# Substitutions in a minibinder against an actinomycete nitroreductase

The target was a nitroreductase from Actinomycetes.

Target sequence: MTAQEQHDTIENSPVGWVGKHVRRYVETDGADGGTYHGYPALLLTTRGRRSGTLRRTALIYGRDGDDHLVVASNGGAANHPAWYLNLSADPTVEIQVGAERFTCRARTASAEERARLWPVMTKVFPTYARYQKDTDREIPVVVIERVSREDATID

Starting binder sequence: MSKEKKIKKELEKLLIKKIERVKNAIEQAISEVDDMEFRAALFNLYQELDDLEEMVPNTPPKEIEKELKELAKQFKKLMKKYKKERQ

Backbone model:
Amino acid sequence: MTAQEQHDTIENSPVGWVGKHVRRYVETDGADGGTYHGYPALLLTTRGRRSGTLRRTALIYGRDGDDHLVVASNGGAANHPAWYLNLSADPTVEIQVGAERFTCRARTASAEERARLWPVMTKVFPTYARYQKDTDREIPVVVIERVSREDATID
Amino acid sequence: MSKEKKIKKELEKLLIKKIERVKNAIEQAISEVDDMEFRAALFNLYQELDDLEEMVPNTPPKEIEKELKELAKQFKKLMKKYKKERQ
Repeated sequence: MTAQEQHDTIENSPVGWVGKHVRRYVETDGADGGTYHGYPALLLTTRGRRSGTLRRTALIYGRDGDDHLVVASNGGAANHPAWYLNLSADPTVEIQVGAERFTCRARTASAEERARLWPVMTKVFPTYARYQKDTDREIPVVVIERVSREDATID
Repeated sequence: MSKEKKIKKELEKLLIKKIERVKNAIEQAISEVDDMEFRAALFNLYQELDDLEEMVPNTPPKEIEKELKELAKQFKKLMKKYKKERQ
């Protein structure tokens, strides 16, 4: 048992749209909340880089093979969203996709990967193209790779 | 309780109150905004303020006030962008 587990609380936000969506998603294994206004949504859990508290949010996602993709658009704002800063500091994340939960490693897509993956994400949610025009920062595409379960005993 | 400890606790209460006022304004904005990505951006700011609030007992007050000012500025800019797009 780690000290992190004793300090971590996965809290839904106080009253608000996003908090209600996350709660429904968790409580129904994604039967309710697995789409967000018709777009596919996952739950991303990151470790807060300031507090160490686990934070969970719902995000529109795409796929690249077995990998999941999310976009750090922050509504086109000039600053990166907190969850992106969190996973940049600690890339071990958890995602929930429907009823399935995965421990994953998150990373920022390389420039070459982004060129390929950006169109994937704008096909999922065309508004991302507008958000990119609204800011001078290159909006990151995050590749979420599942961690394989390997036996730690190696001869 | 020593005089210094009492003053520290009062300062912490004031900082928490300031943080909570911004959190409440953001929560209200989340309920009023009808764009999912703007709601997500507002929620991200709310979580930054939660983190900042948790830091109050163990962080110099001037550092807390500096971060709070920056987060409040980001909130104002986000709402200005949202309102401009809806006109």

All complexes were modeled, and every binding outcome is a prediction from those structures, not a measurement.

## Trial 1: p.Asn44Asp

Basically, p.Asn44Asp pushed predicted binding sharply upward. In the binder's second helix, Asn44 had simply rested against target Pro81. Aspartate kept that contact, reached target Ala82 and hydrogen-bonded to the backbone of Ala82 and Trp83. These residues begin a helix, where exposed amide groups probably suited a carboxylate. The variant became the parent sequence.

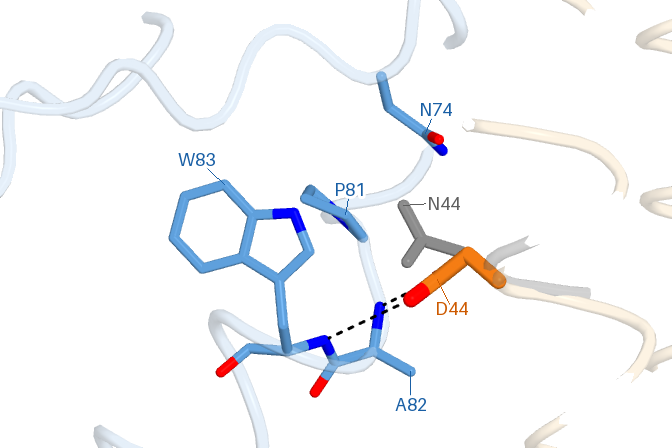
The p.Asn44Asp site, with the old side chain gray, the new one orange, and target Asn74, Pro81, Ala82 and Trp83 blue. In every panel, a dashed line is a polar contact in that particular model; the discussion ignores those that don't recur across predictions.

## Trial 2: p.Ala41Lys, p.Asp51Asn and p.Leu78Arg

Checked in silico, p.Ala41Lys, p.Asp51Asn and p.Leu78Arg looked like a major downgrade and were dropped. No reliable complex emerged. Binder Ala41 had sat against target Asn74, which Leu78 only grazed, so long cationic replacements may have crowded that loop. Neutralizing binder Asp51 would also forfeit its salt bridge to target Arg55.

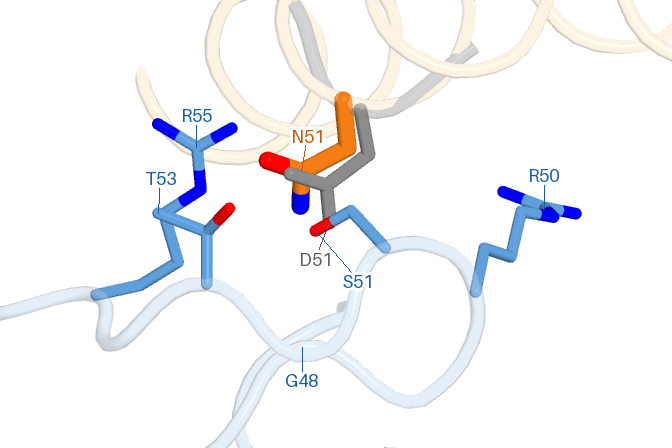
The p.Asp51Asn site, overlaid on the earlier pose, near target Arg50, Ser51, Thr53 and Arg55.

## Trial 3: p.Glu37Lys, p.Glu48Leu and p.Lys81Leu

With p.Glu37Lys, p.Glu48Leu and p.Lys81Leu installed, the binder was predicted to be far inferior, and the parent sequence stayed. The variant could not be placed with confidence. Glu37 had lain against target Phe125 and Tyr131, Glu48 had paired with target Arg49 and Arg50, and Lys81 with target Asp134. Reversing or removing any of these charges might have been responsible.

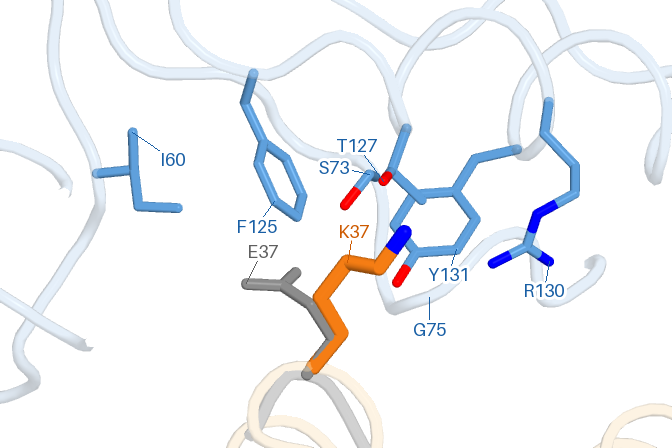
The p.Glu37Lys site, overlaid on the earlier pose, near target Ser73, Phe125 and Tyr131.

## Trial 4: p.Met36Leu and p.Gln47Tyr

In the binder's second helix, p.Met36Leu and p.Gln47Tyr together favored modeled binding. Leu36 retained target Tyr36 and Ile60 and traded His37 for Ala58 and Leu59, a nonpolar stretch of strand suited to leucine. Tyr47 lay along target Arg55, as glutamine had, and added a hydrogen bond to the Arg56 backbone. Neither was tested alone, and both were carried forward.

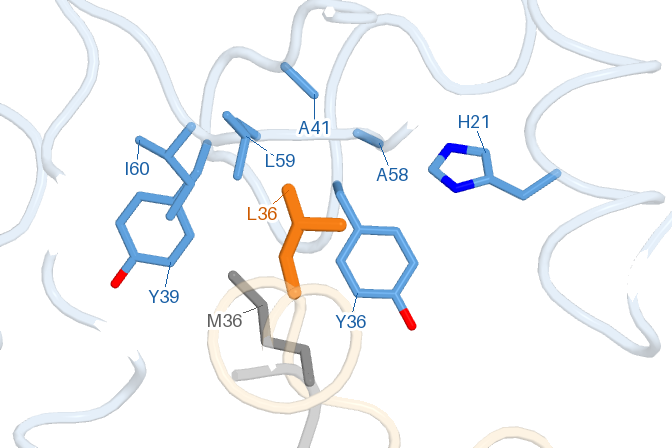
The p.Met36Leu site with target Tyr36, Ala58, Leu59 and Ile60.

## Trial 5: p.Glu37Asp and p.Lys81Ala

Against the target, the p.Glu37Asp and p.Lys81Ala variant was predicted to perform worse than the parent sequence, which stood. The shorter Asp37 kept its hydrogen bond to target Ser73 and found the Gly75 backbone, but lost Phe125 and Tyr128. Ala81, in the third helix, gave up lysine's bonds to target Gly75 and Asp134. Reach plausibly mattered at either position.

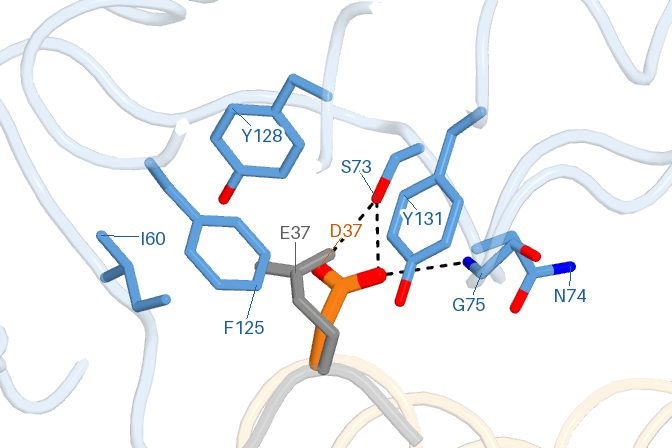
The p.Glu37Asp site with target Ser73, Gly75, Phe125, Tyr128 and Tyr131.

## Trial 6: p.Leu36Tyr and p.Asp44Ile

With p.Leu36Tyr and p.Asp44Ile in place, the binder badly underperformed the parent sequence in the calculations and was discarded. Its position on the target was uncertain. Isoleucine could not reproduce aspartate's hydrogen bonds to the target backbone, and tyrosine may have been too bulky for leucine's place against the strand.

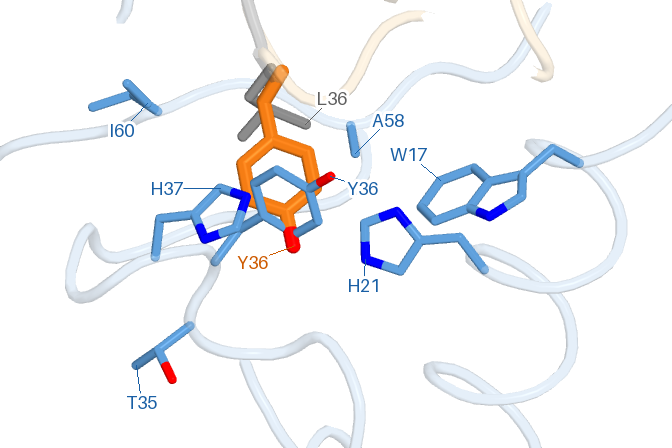
The p.Leu36Tyr site, overlaid on the earlier pose, near target Tyr36, Ala58 and Ile60.

## Trial 7: p.Phe38Tyr, p.Asp44Gln and p.Gln74Glu

Together, p.Phe38Tyr, p.Asp44Gln and p.Gln74Glu drove predicted binding steeply downward and were not kept. No dependable arrangement was found. Binder Phe38 had touched target Tyr131, while binder Gln74 had only brushed Asn79. Given the first trial, I suspected the longer, uncharged Gln44, although the other substitutions could not be excluded.

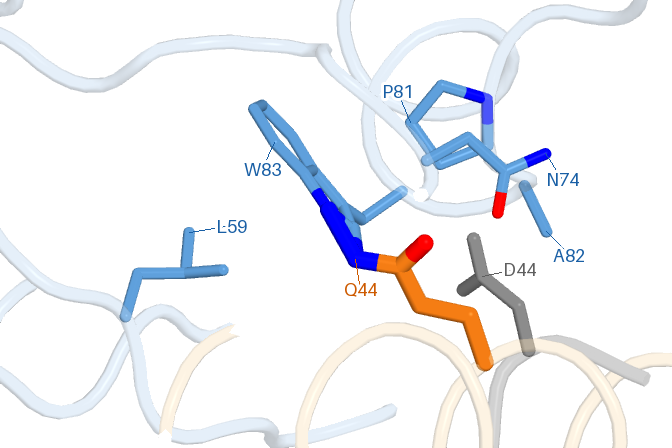
The p.Asp44Gln site with target Pro81, Ala82 and Trp83.

## Trial 8: p.Glu37Gln and p.Arg39Lys

On computation, p.Glu37Gln with p.Arg39Lys looked like a severe downgrade, leaving the parent sequence unchanged. Gln37 preserved glutamate's contacts, including hydrogen bonds to target Ser73 and Tyr128. Lys39 kept target Trp17 but lost Val18 and the hydrogen bond to Tyr36, while binder Leu36 left the target's Ala58 and Leu59. The missing guanidinium was a plausible cause, but so was the missing charge at position 37.

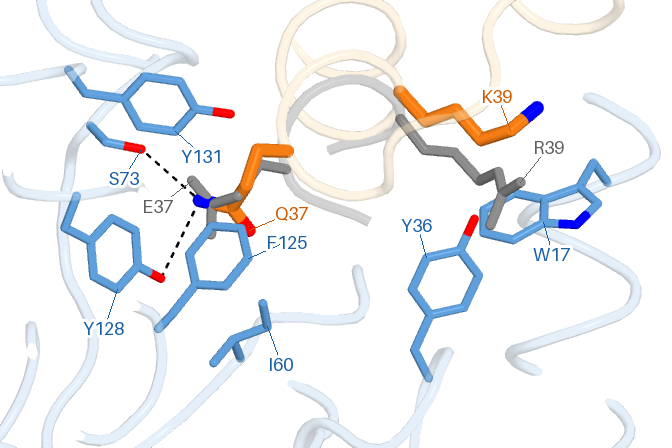
The p.Glu37Gln and p.Arg39Lys sites with target Trp17, Tyr36, Ser73 and Tyr128.

## Trial 9: p.Leu11Ile, p.Arg39Ile and p.Glu85Phe

Carrying p.Leu11Ile, p.Arg39Ile and p.Glu85Phe, the design was modeled as a much inferior binder and set aside. Position 11 stayed off the interface. Ile39 lost arginine's contacts with target Trp17 and Val18 and merely skimmed Tyr36. Phe85 exchanged a salt bridge to target Arg130 for packing against Thr127, Arg130 and Tyr131, and binder Lys81 lost its hydrogen bond to target Gly75. Those polar losses may have outweighed the added packing.

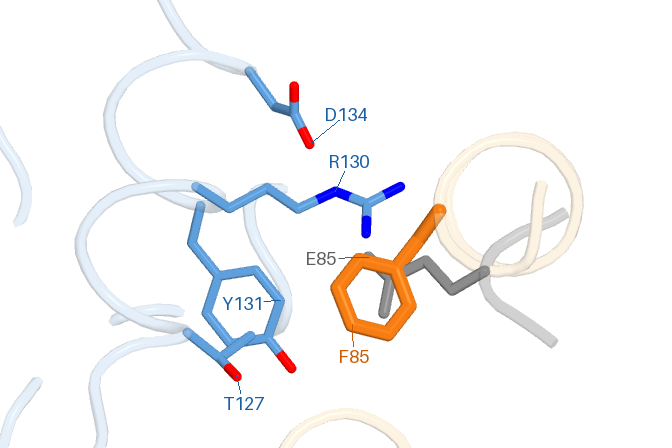
The p.Glu85Phe site with target Thr127, Arg130, Tyr131 and Asp134.

## Trial 10: p.Glu37Tyr, p.Arg39Leu and p.Glu54Tyr

Along the second helix, p.Glu37Tyr, p.Arg39Leu and p.Glu54Tyr strongly disfavored predicted binding, so the parent sequence remained. Tyr37 touched target Gly75 and Tyr131 but lost glutamate's hydrogen bonds. Leu39 met target His21 in place of arginine's partners, and Tyr54 settled against target Ser51. These nonpolar contacts apparently did not compensate for the lost hydrogen bonding.

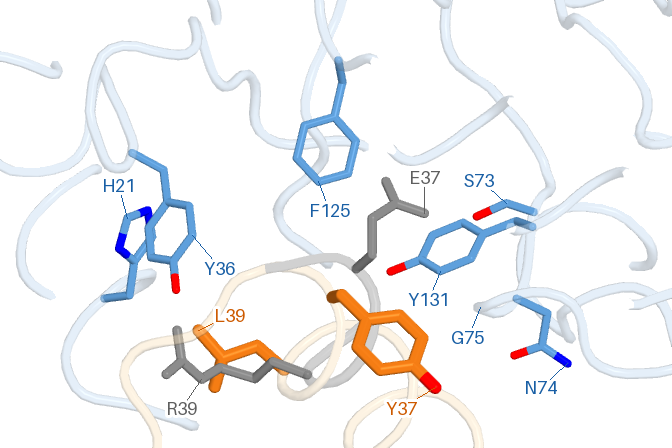
The p.Glu37Tyr and p.Arg39Leu sites with target His21, Tyr36, Ser73, Gly75 and Tyr131.

## Trial 11: p.Phe43Leu and p.Lys81Arg

The p.Phe43Leu and p.Lys81Arg variant was computed to perform better than the parent sequence and replaced it. Leu43 retained target Val15 and Val18 and added Thr57, perhaps fitting more snugly than the ring. Arg81 kept the hydrogen bond to the target's Gly75 backbone and no longer sat near the like-charged Arg130, but lacked the Asp134 salt bridge in this model. The contacts did not settle which substitution helped.

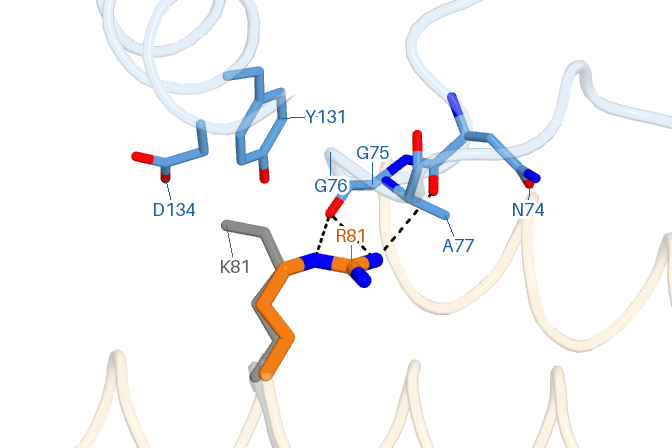
The p.Lys81Arg site with target Gly75, Gly76 and Asp134.

## Trial 12: p.Glu85Met

With p.Glu85Met in place, the binder roughly matched the parent sequence in predicted binding and was not adopted. Methionine gave up the salt bridge to target Arg130 and instead lay against Arg130 and Tyr131, while binder Phe38 picked up target Gly75 and Tyr131. Packing seemed to offset the lost ion pair.

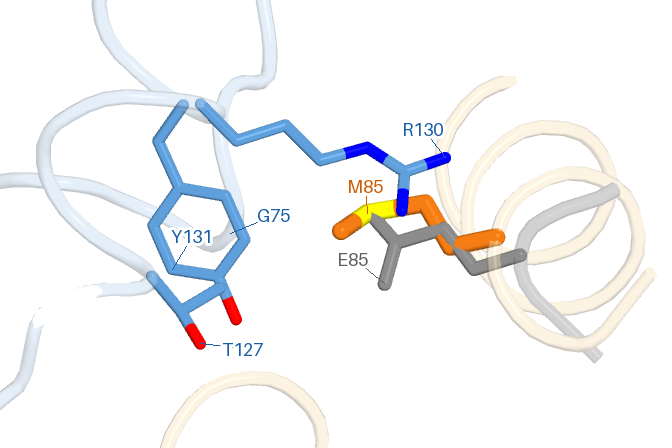
The p.Glu85Met site with target Gly75, Thr127, Arg130 and Tyr131.

## Trial 13: p.Met55Leu and p.Glu85Met

Basically, p.Met55Leu with p.Glu85Met moved predicted binding nowhere, and neither was retained. Met85 made the same exchange as before. Binder Leu55 leaned on target Arg50 just as methionine had, suggesting that either nonpolar side chain could serve there.

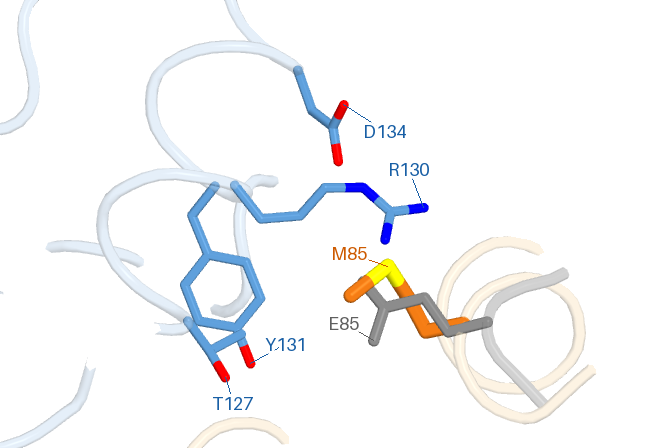
The p.Glu85Met site with target Thr127, Arg130, Tyr131 and Asp134.

## Trial 14: p.Glu27Ala

Checked in silico, p.Glu27Ala looked like a wash, and the parent sequence stood. In the binder's first helix, alanine touched target Val15 as glutamate had. The carboxylate had formed no polar bond to the target, which probably made it dispensable.

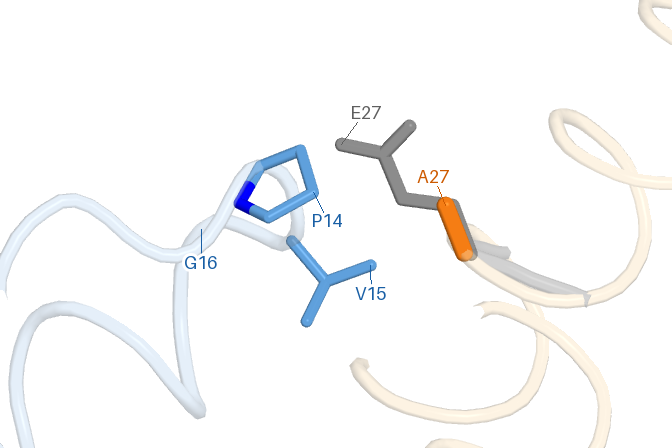
The p.Glu27Ala site with target Pro14, Val15 and Gly16.

## Trial 15: p.Glu27Ala, p.Leu71Tyr and p.Glu85Met

With p.Glu27Ala, p.Leu71Tyr and p.Glu85Met installed, the design was predicted to be a superior binder, and all three were kept. Ala27 only grazed target Val15, Trp17 and Val18, and Met85 again met Arg130 and Tyr131. Tyr71, in the third helix, just reached target Arg50, whereas leucine had made no lasting contact. The other substitutions had each been neutral alone, pointing to Tyr71 or the combination, but so faint a contact hardly explained the gain.

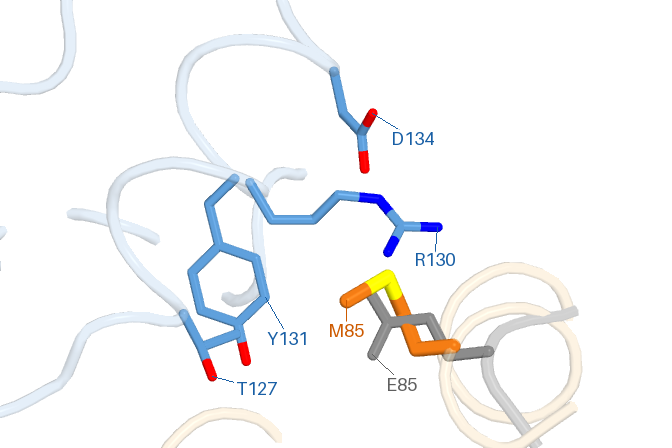
The p.Glu85Met site in the triple variant, with target Thr127, Arg130, Tyr131 and Asp134.

## The resulting design

That variant was the best overall, with a confidently modeled interface and far better predicted binding than the start. It carried p.Glu27Ala, p.Met36Leu, p.Phe43Leu, p.Asn44Asp, p.Gln47Tyr, p.Leu71Tyr, p.Lys81Arg and p.Glu85Met.

Final binder sequence: MSKEKKIKKELEKLLIKKIERVKNAIAQAISEVDDLEFRAALLDLYYELDDLEEMVPNTPPKEIEKELKEYAKQFKKLMKRYKKMRQ

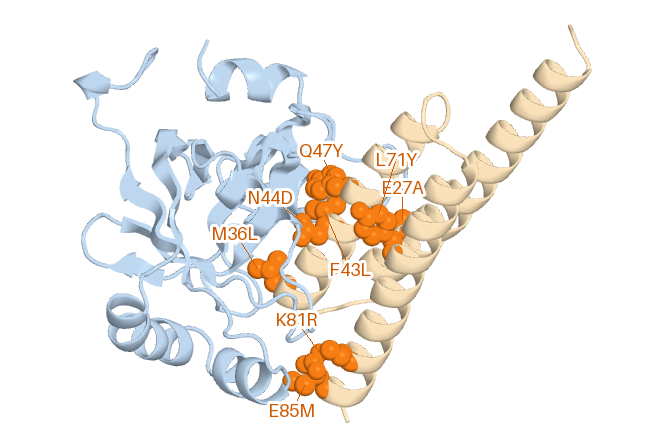
The whole final complex, with the target pale blue, the binder pale orange and the substituted side chains as orange spheres.

## What the predictions favored

The binder's second helix carried most of the interface. The clearest preference was for aspartate at position 44, facing the backbone of target Ala82 and Trp83. The models also favored keeping Glu37 for target Ser73 and Tyr128, and Arg39 for target Tyr36, although neither was varied alone. Binder Glu48, Asp50, Asp51 and Glu67 supplied acidic partners for target Arg49, Arg50 and Arg55.

Paired substitutions supported leucine at binder positions 36 and 43 and tyrosine at 47, all against the target strand from Arg55 to Ile60. They also supported a long basic residue at 81, where arginine bonded to target Gly75 and, in the final model, Asp134. Binder positions 27, 55 and 85 tolerated the alanine, leucine and methionine tried there, respectively, and Tyr71 possibly helped.

The predictions argued against combinations that replaced Glu37, Arg39 or Asp44, even conservatively, or stripped acids facing the target's arginines. Crowding binder positions 36 and 41 and removing the charge at 81 also looked risky, though those changes never appeared in isolation.